Mutations in a minibinder designed against an asymmetrical bis(5'-nucleosyl)-tetraphosphatase

The target is an asymmetrical bis(5'-nucleosyl)-tetraphosphatase from the TACK group of archaea. Its binding site centers on a strand running from I76 to M81, rich in aromatic side chains, with I86, Y88 and K89 nearby. S31, H33 and the stretch from T125 to T128 complete the surface.

Target sequence: MGRIIEKSAGAIVFYMDSVDKREYLLLHYPSGHWDFPKGNIEFGEDPLQTAYREVMEETGLSRDVLILIQGFEKTIKYYFMSHGNIVYKTVIFYLMRSLSKDVKLSWEHKGYRWLSFPEAYNLATFKTAKNLLRDAEQYIRKLIKDGLLKP

The binder has 92 residues and meets this site through helices 3 and 5.

Starting binder sequence: NEELEELFLRIVRLINNGEEPSSEDISRFVSLIEQAEDDPDDLEYFQQLMFEEGDRKVFRALKELFREHGSGPSSEFADFFDLLYARAPERQ

All structures and effects on binding described here come from computational prediction, and none has been measured in the laboratory. Each variant is built on and compared with the parent, the best design up to that point. Mutations always refer to the binder.

E44F+R87Q is predicted to destabilize the complex greatly. In the parent, binder E44 in helix 3 forms a salt bridge with target K89, hydrogen bonds to target Y78 and lies against target Y78 and F80. Binder R87 in helix 5 hydrogen bonds to target Y79. Phenylalanine cannot supply the polar bonds of E44, a plausible cost, but the variant cannot be placed reliably on the target and the two effects remain unresolved.

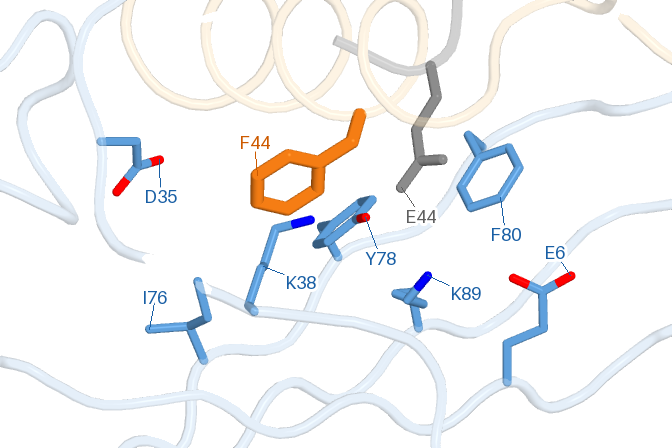
E44F near target E6, Y78, F80 and K89, with the old side chain in gray, the new one in orange and target residues in blue. Dashes in these pictures mark polar contacts in a single prediction; some don't hold up in repeat predictions, and the text doesn't count them.

L83F comes out ahead in the prediction. Binder L83 in helix 5 touches only target I86, whereas phenylalanine keeps that contact and also reaches target Y79. The gain probably reflects fuller coverage of this hydrophobic patch, although binder R87 now sits close to the like charge of target R3. This variant becomes the parent.

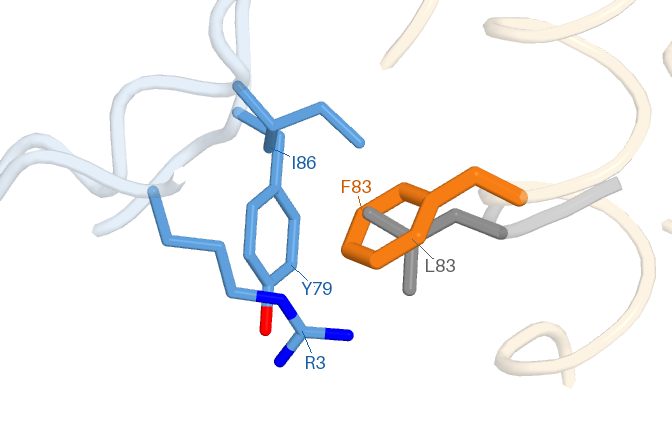
L83F with target R3, Y79 and I86.

E52D is about level with the parent by the score. Binder E52 in helix 3 hydrogen bonds to the backbone of target K127 and T128 and to the T128 side chain. The shorter aspartate retains only the K127 backbone bond, and rests against target F126 and K127 instead of F126 and T128. Carboxylates suit exposed backbone amides, and either length appears acceptable here. The parent is retained.

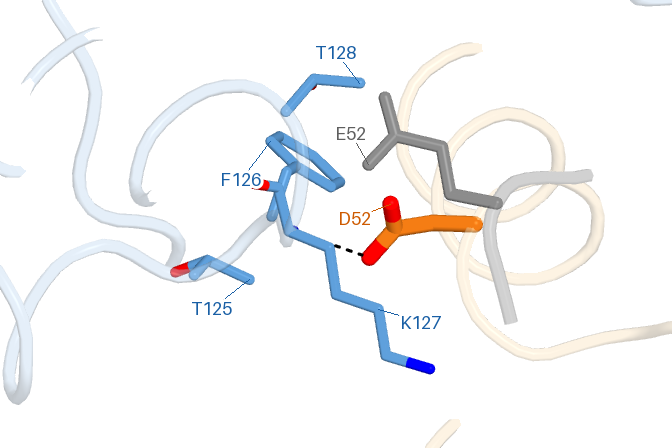
E52D with target F126, K127 and T128.

Y45M+D79V leaves the predicted stability essentially unchanged. At binder position 45 in helix 3, methionine covers the same target residues as tyrosine: S31, H33 and F126. Valine at binder position 79 gives up the contact that aspartate makes with target M1, and the hydrogen bond from binder D42 to target S31 also disappears. A flexible nonpolar chain seems able to stand in for the ring at 45, but neither mutation is kept.

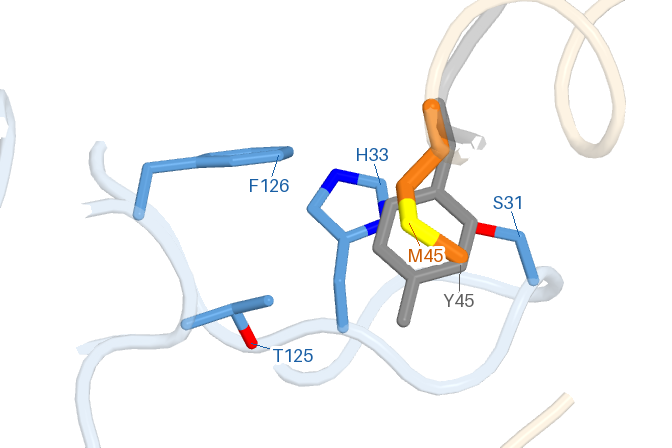
Y45M with target S31, H33 and F126.

Q48L also draws level in the prediction. Binder Q48 in helix 3 lies against target Y78 and F126 and hydrogen bonds to Y78. Leucine keeps the packing without the bond, while neighbors adjust, with binder Y45 gaining a hydrogen bond to target K38 and leaving target S31. Filling the space by the two rings may matter more than the amide itself. The parent stands.

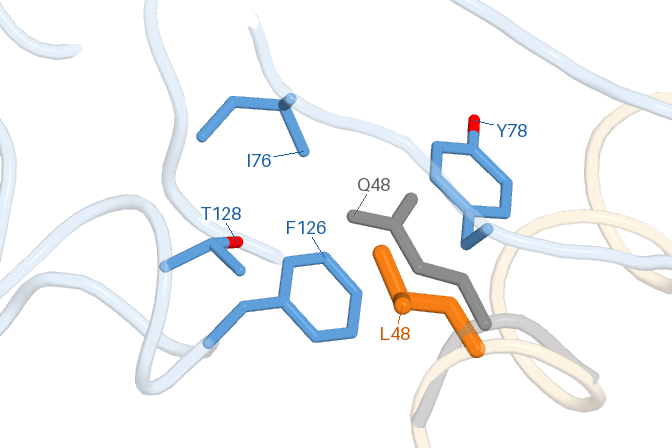
Q48L with target Y78 and F126.

E52D+R87E is superior by the score. Binder R87 lies near the positive charge of target R3, and glutamate removes that pairing while forming a hydrogen bond to target Y79. Binder D52 now bonds to the backbone of both target K127 and T128, and binder F83 extends to target Y88. Since E52D alone is neutral, the benefit likely comes from the charge reversal at 87, by itself or together with D52. Both mutations pass into the new parent.

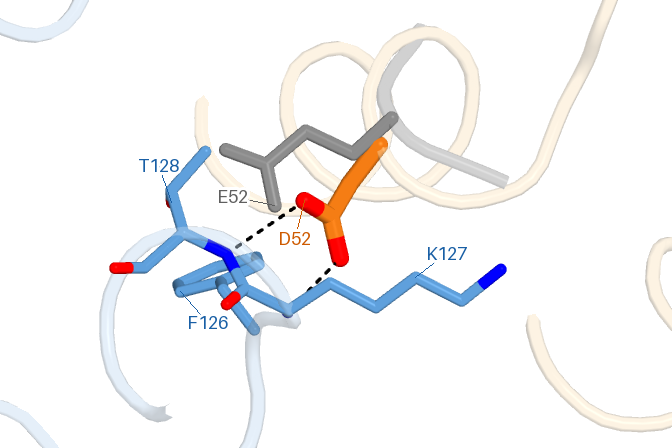
E52D with target F126, K127 and T128.

E53K+E87D falls far behind in the prediction. Binder E53 in helix 3 forms a salt bridge with target K127, which lysine exchanges for a glancing contact with target T125. Aspartate at binder position 87 preserves both the hydrogen bond and the packing with target Y79. The broken salt bridge is the most visible change, but it need not account for so large a loss, and the pair cannot be separated. Both mutations are discarded.

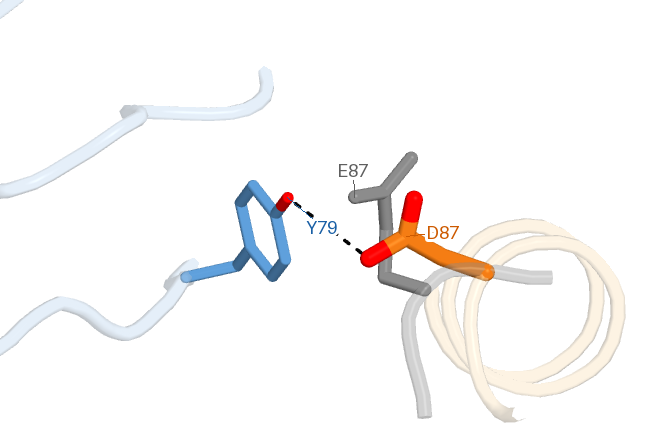
E87D with target Y79.

E37R+L43Y is predicted to stabilize the complex. Binder position 37 in helix 2 has no persistent contact with the target as either glutamate or arginine. In helix 3, binder L43 likewise makes none, and tyrosine only grazes target M81. These contacts do not explain the improvement, and neither mutation can be credited individually. The pair is carried forward.

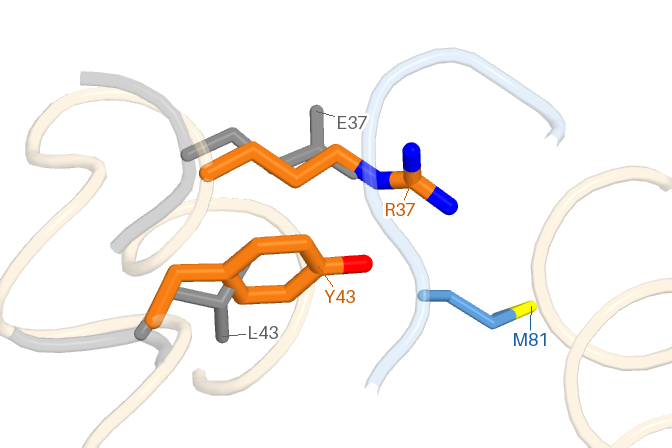
L43Y and E37R, with target M81.

Y45F+E87L is inferior by the score. Phenylalanine at binder position 45 stays against target S31 and H33 but loses target F126, which both tyrosine and methionine reach. Leucine at binder position 87 still lies on target Y79 but cannot hydrogen bond to it. Either loss could contribute, and the parent is unchanged.

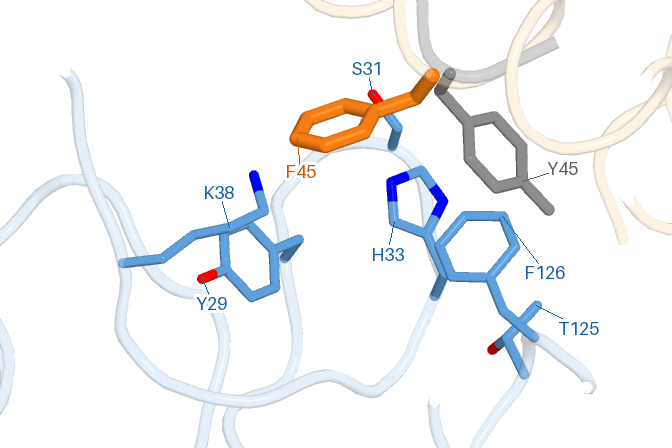
Y45F with target S31, H33 and F126.

Q47N is predicted to destabilize the complex markedly. Binder Q47 in helix 3 packs against target F80 and hydrogen bonds to the backbone of target M81, and asparagine does both as well. Nearby, binder F77 loses target M81 as binder Y43 settles against it. The contacts alone hardly explain the size of the loss. One possibility is that an amide shorter by one methylene reaches the strand only by shifting the helices. Glutamine stays.

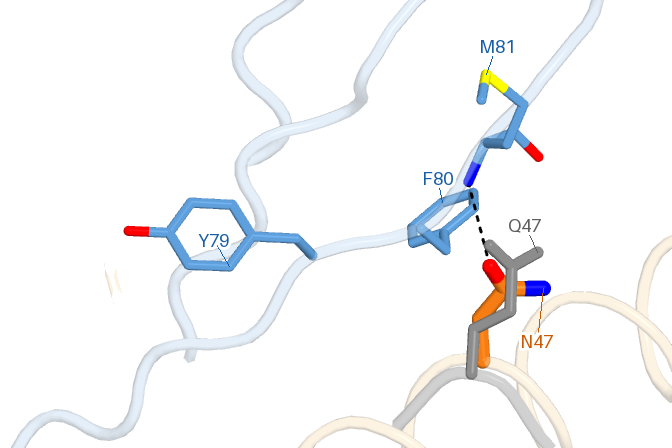
Q47N with target Y79, F80 and M81.

E44D+Q48N comes out far behind in the prediction. Binder E44 and Q48, a turn apart on helix 3, both hydrogen bond to target Y78, and each mutation keeps the functional group while shortening its reach. The variant has no dependable modelled position on the target, so its contacts cannot be read. Side-chain length around target Y78 may be critical, although this pair does not show at which position. It is not adopted.

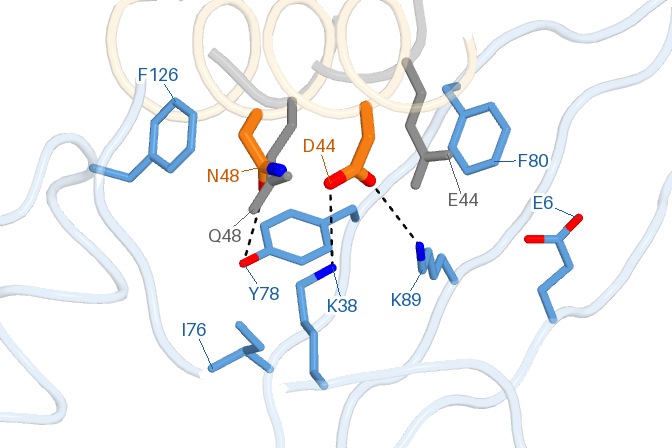
E44D and Q48N with target Y78, F80, K89 and F126.

F77M is inferior to the parent by the score. Binder F77 in helix 5 rests on target M81, whereas methionine makes no lasting target contact. More distant contacts also go: binder L49 with target F126, binder F83 with target Y88, and the bond from binder D52 to the target T128 backbone. The rigid ring may therefore help seat the binder as a whole, and it is retained.

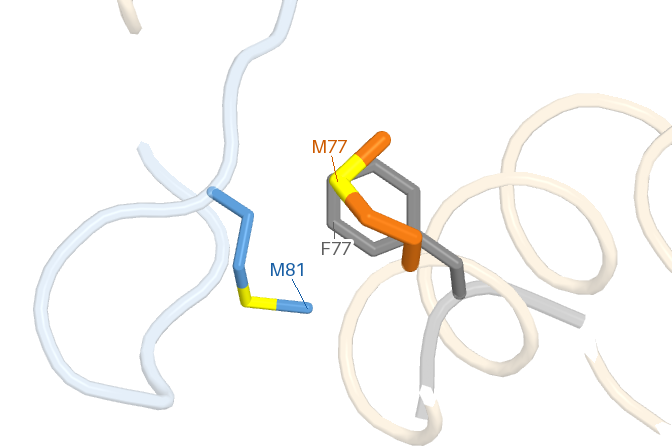
F77M with target M81.

E53R makes no appreciable difference to the prediction. The salt bridge from binder E53 to target K127 is lost, and arginine instead hydrogen bonds to the backbone of target T125. The new bond may compensate for the old one. Neither a lost salt bridge nor a positive charge at 53 is thus sufficient to explain the result for E53K+E87D. The parent keeps E53.

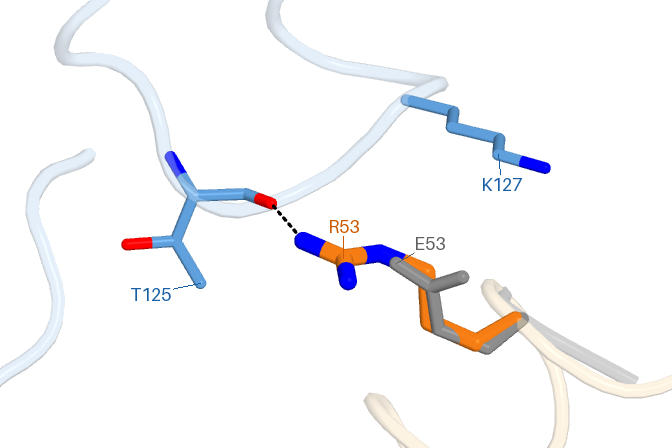
E53R with target T125 and K127.

F80L+F83Y is far inferior by the score. Binder F80 in helix 5 spans target Y79, F80, M81 and I86, and the smaller leucine no longer reaches M81. Tyrosine at binder position 83 keeps target Y79 and I86 but loses Y88. Binder L84 also leaves target Y79, and the hydrogen bond from binder E87 to that residue breaks. Helix 5 appears to sit less snugly, whether through lost bulk, the added hydroxyl or both. Neither mutation is kept.

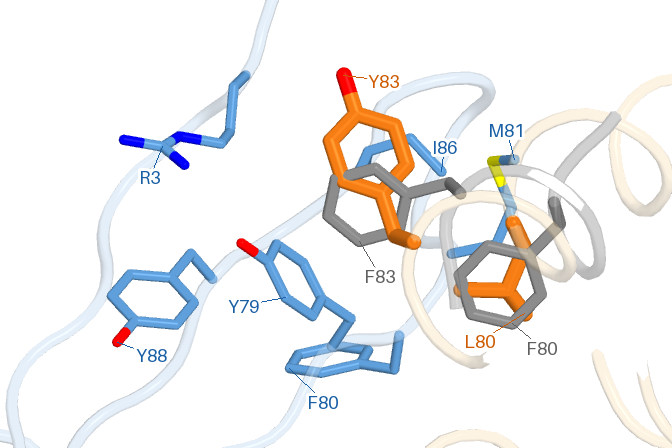
F80L and F83Y with target Y79, F80, M81, I86 and Y88.

E53D+E76D is predicted to destabilize the complex. Aspartate at binder position 53 only brushes target K127 and no longer forms the salt bridge. At binder position 76 in helix 5, aspartate touches target M81 just as glutamate does. The shorter acid at 53 may lose its partner without finding a substitute, as arginine does, though its effect is not isolated. The parent remains in place.

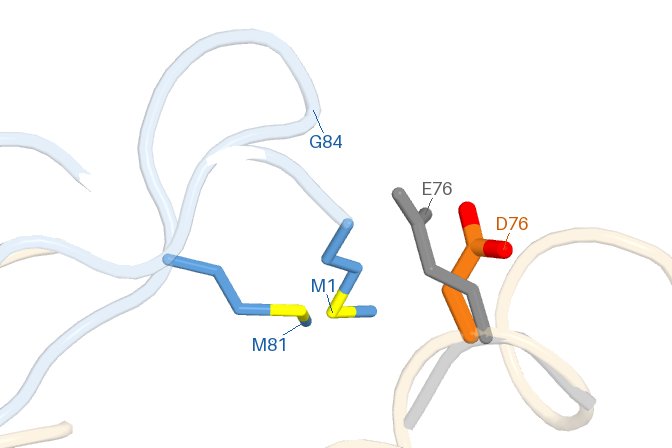
E76D with target M1, M81 and G84.

E76D+F83L roughly matches the parent by the score. Binder D76 here contacts target M1 instead of M81. Leucine at binder position 83 reaches target Y79, I86 and Y88, as phenylalanine does, although binder F80 loses target I86. In the starting design leucine touches only I86, so coverage of this patch may count for more than aromaticity. The result also suggests that E76D is tolerated, pointing toward E53D in the preceding variant. The parent is not replaced.

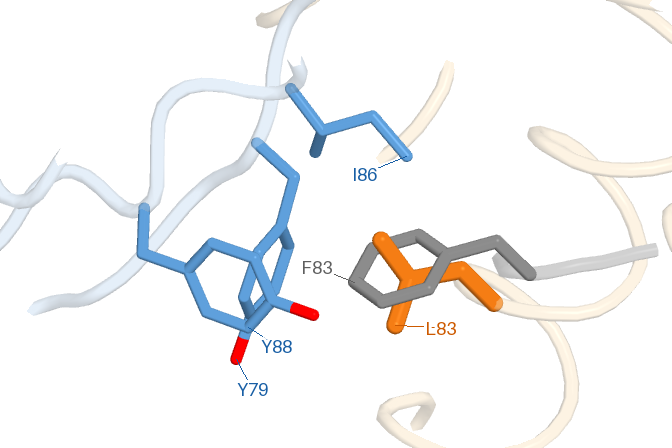
F83L with target Y79, I86 and Y88.

E44D is predicted to destabilize the complex substantially. Aspartate keeps the hydrogen bond to target Y78 and the salt bridge with target K89, and avoids the nearby like charge of target E6, yet it loses the packing of binder E44 against target Y78 and F80. Binder D52 also loses its bond to the target T128 backbone, and binder F83 leaves target Y88. The extra methylene of glutamate thus appears to provide both nonpolar contact and suitable spacing. This mutation could by itself account for the poor showing of E44D+Q48N, and it is discarded.

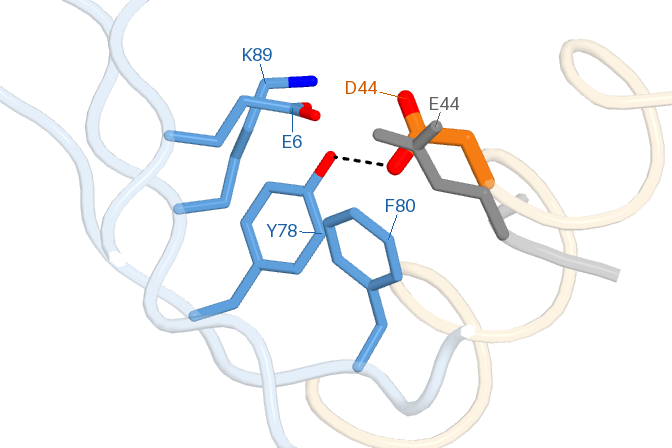
E44D with target E6, Y78, F80 and K89.

The best design overall carries E37R+L43Y+E52D+L83F+R87E. It is far superior to the starting design by the score, and its interface is predicted with confidence.

Final binder sequence: NEELEELFLRIVRLINNGEEPSSEDISRFVSLIEQARDDPDDYEYFQQLMFDEGDRKVFRALKELFREHGSGPSSEFADFFDFLYAEAPERQ

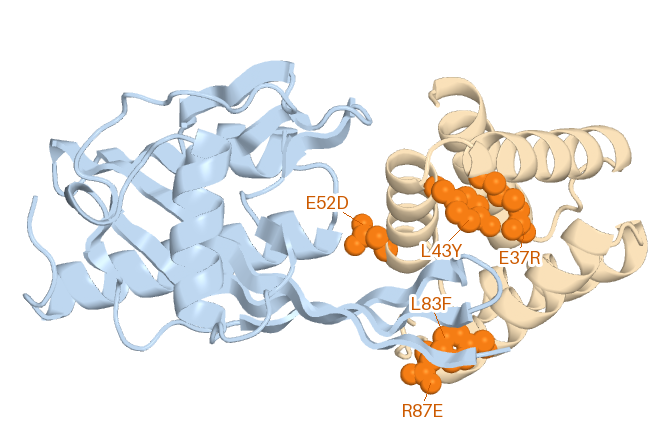
The whole final complex, with the target in pale blue, the binder in pale orange and side chains that differ from the start as orange spheres.

The predictions favor a binder that engages the target strand from Y78 to M81 with long polar side chains from helix 3 and hydrophobic ones from helix 5. The clearest preferences are for glutamate at binder position 44, reaching target Y78, F80 and K89, and glutamine at 47, bonding to the target M81 backbone. Shortening either is heavily penalized even when its polar bonds survive. On helix 5, the predictions favor phenylalanine at 77 against target M81 and a nonpolar residue at 83 that covers target Y79, I86 and Y88. Phenylalanine at 80 and glutamate at 87, which bonds to target Y79 without opposing target R3, are also favored, on evidence from paired mutations.

Around target F126 and K127, the predictions allow more choice: tyrosine or methionine at binder position 45, glutamine or leucine at 48, either acid at 52, and glutamate or arginine at 53. R37 and Y43 are favored as a pair, without a clear structural reason. Changes to avoid are those that shorten the reach to the central strand, loosen the packing of helix 5 or, less certainly, leave position 53 without a polar partner.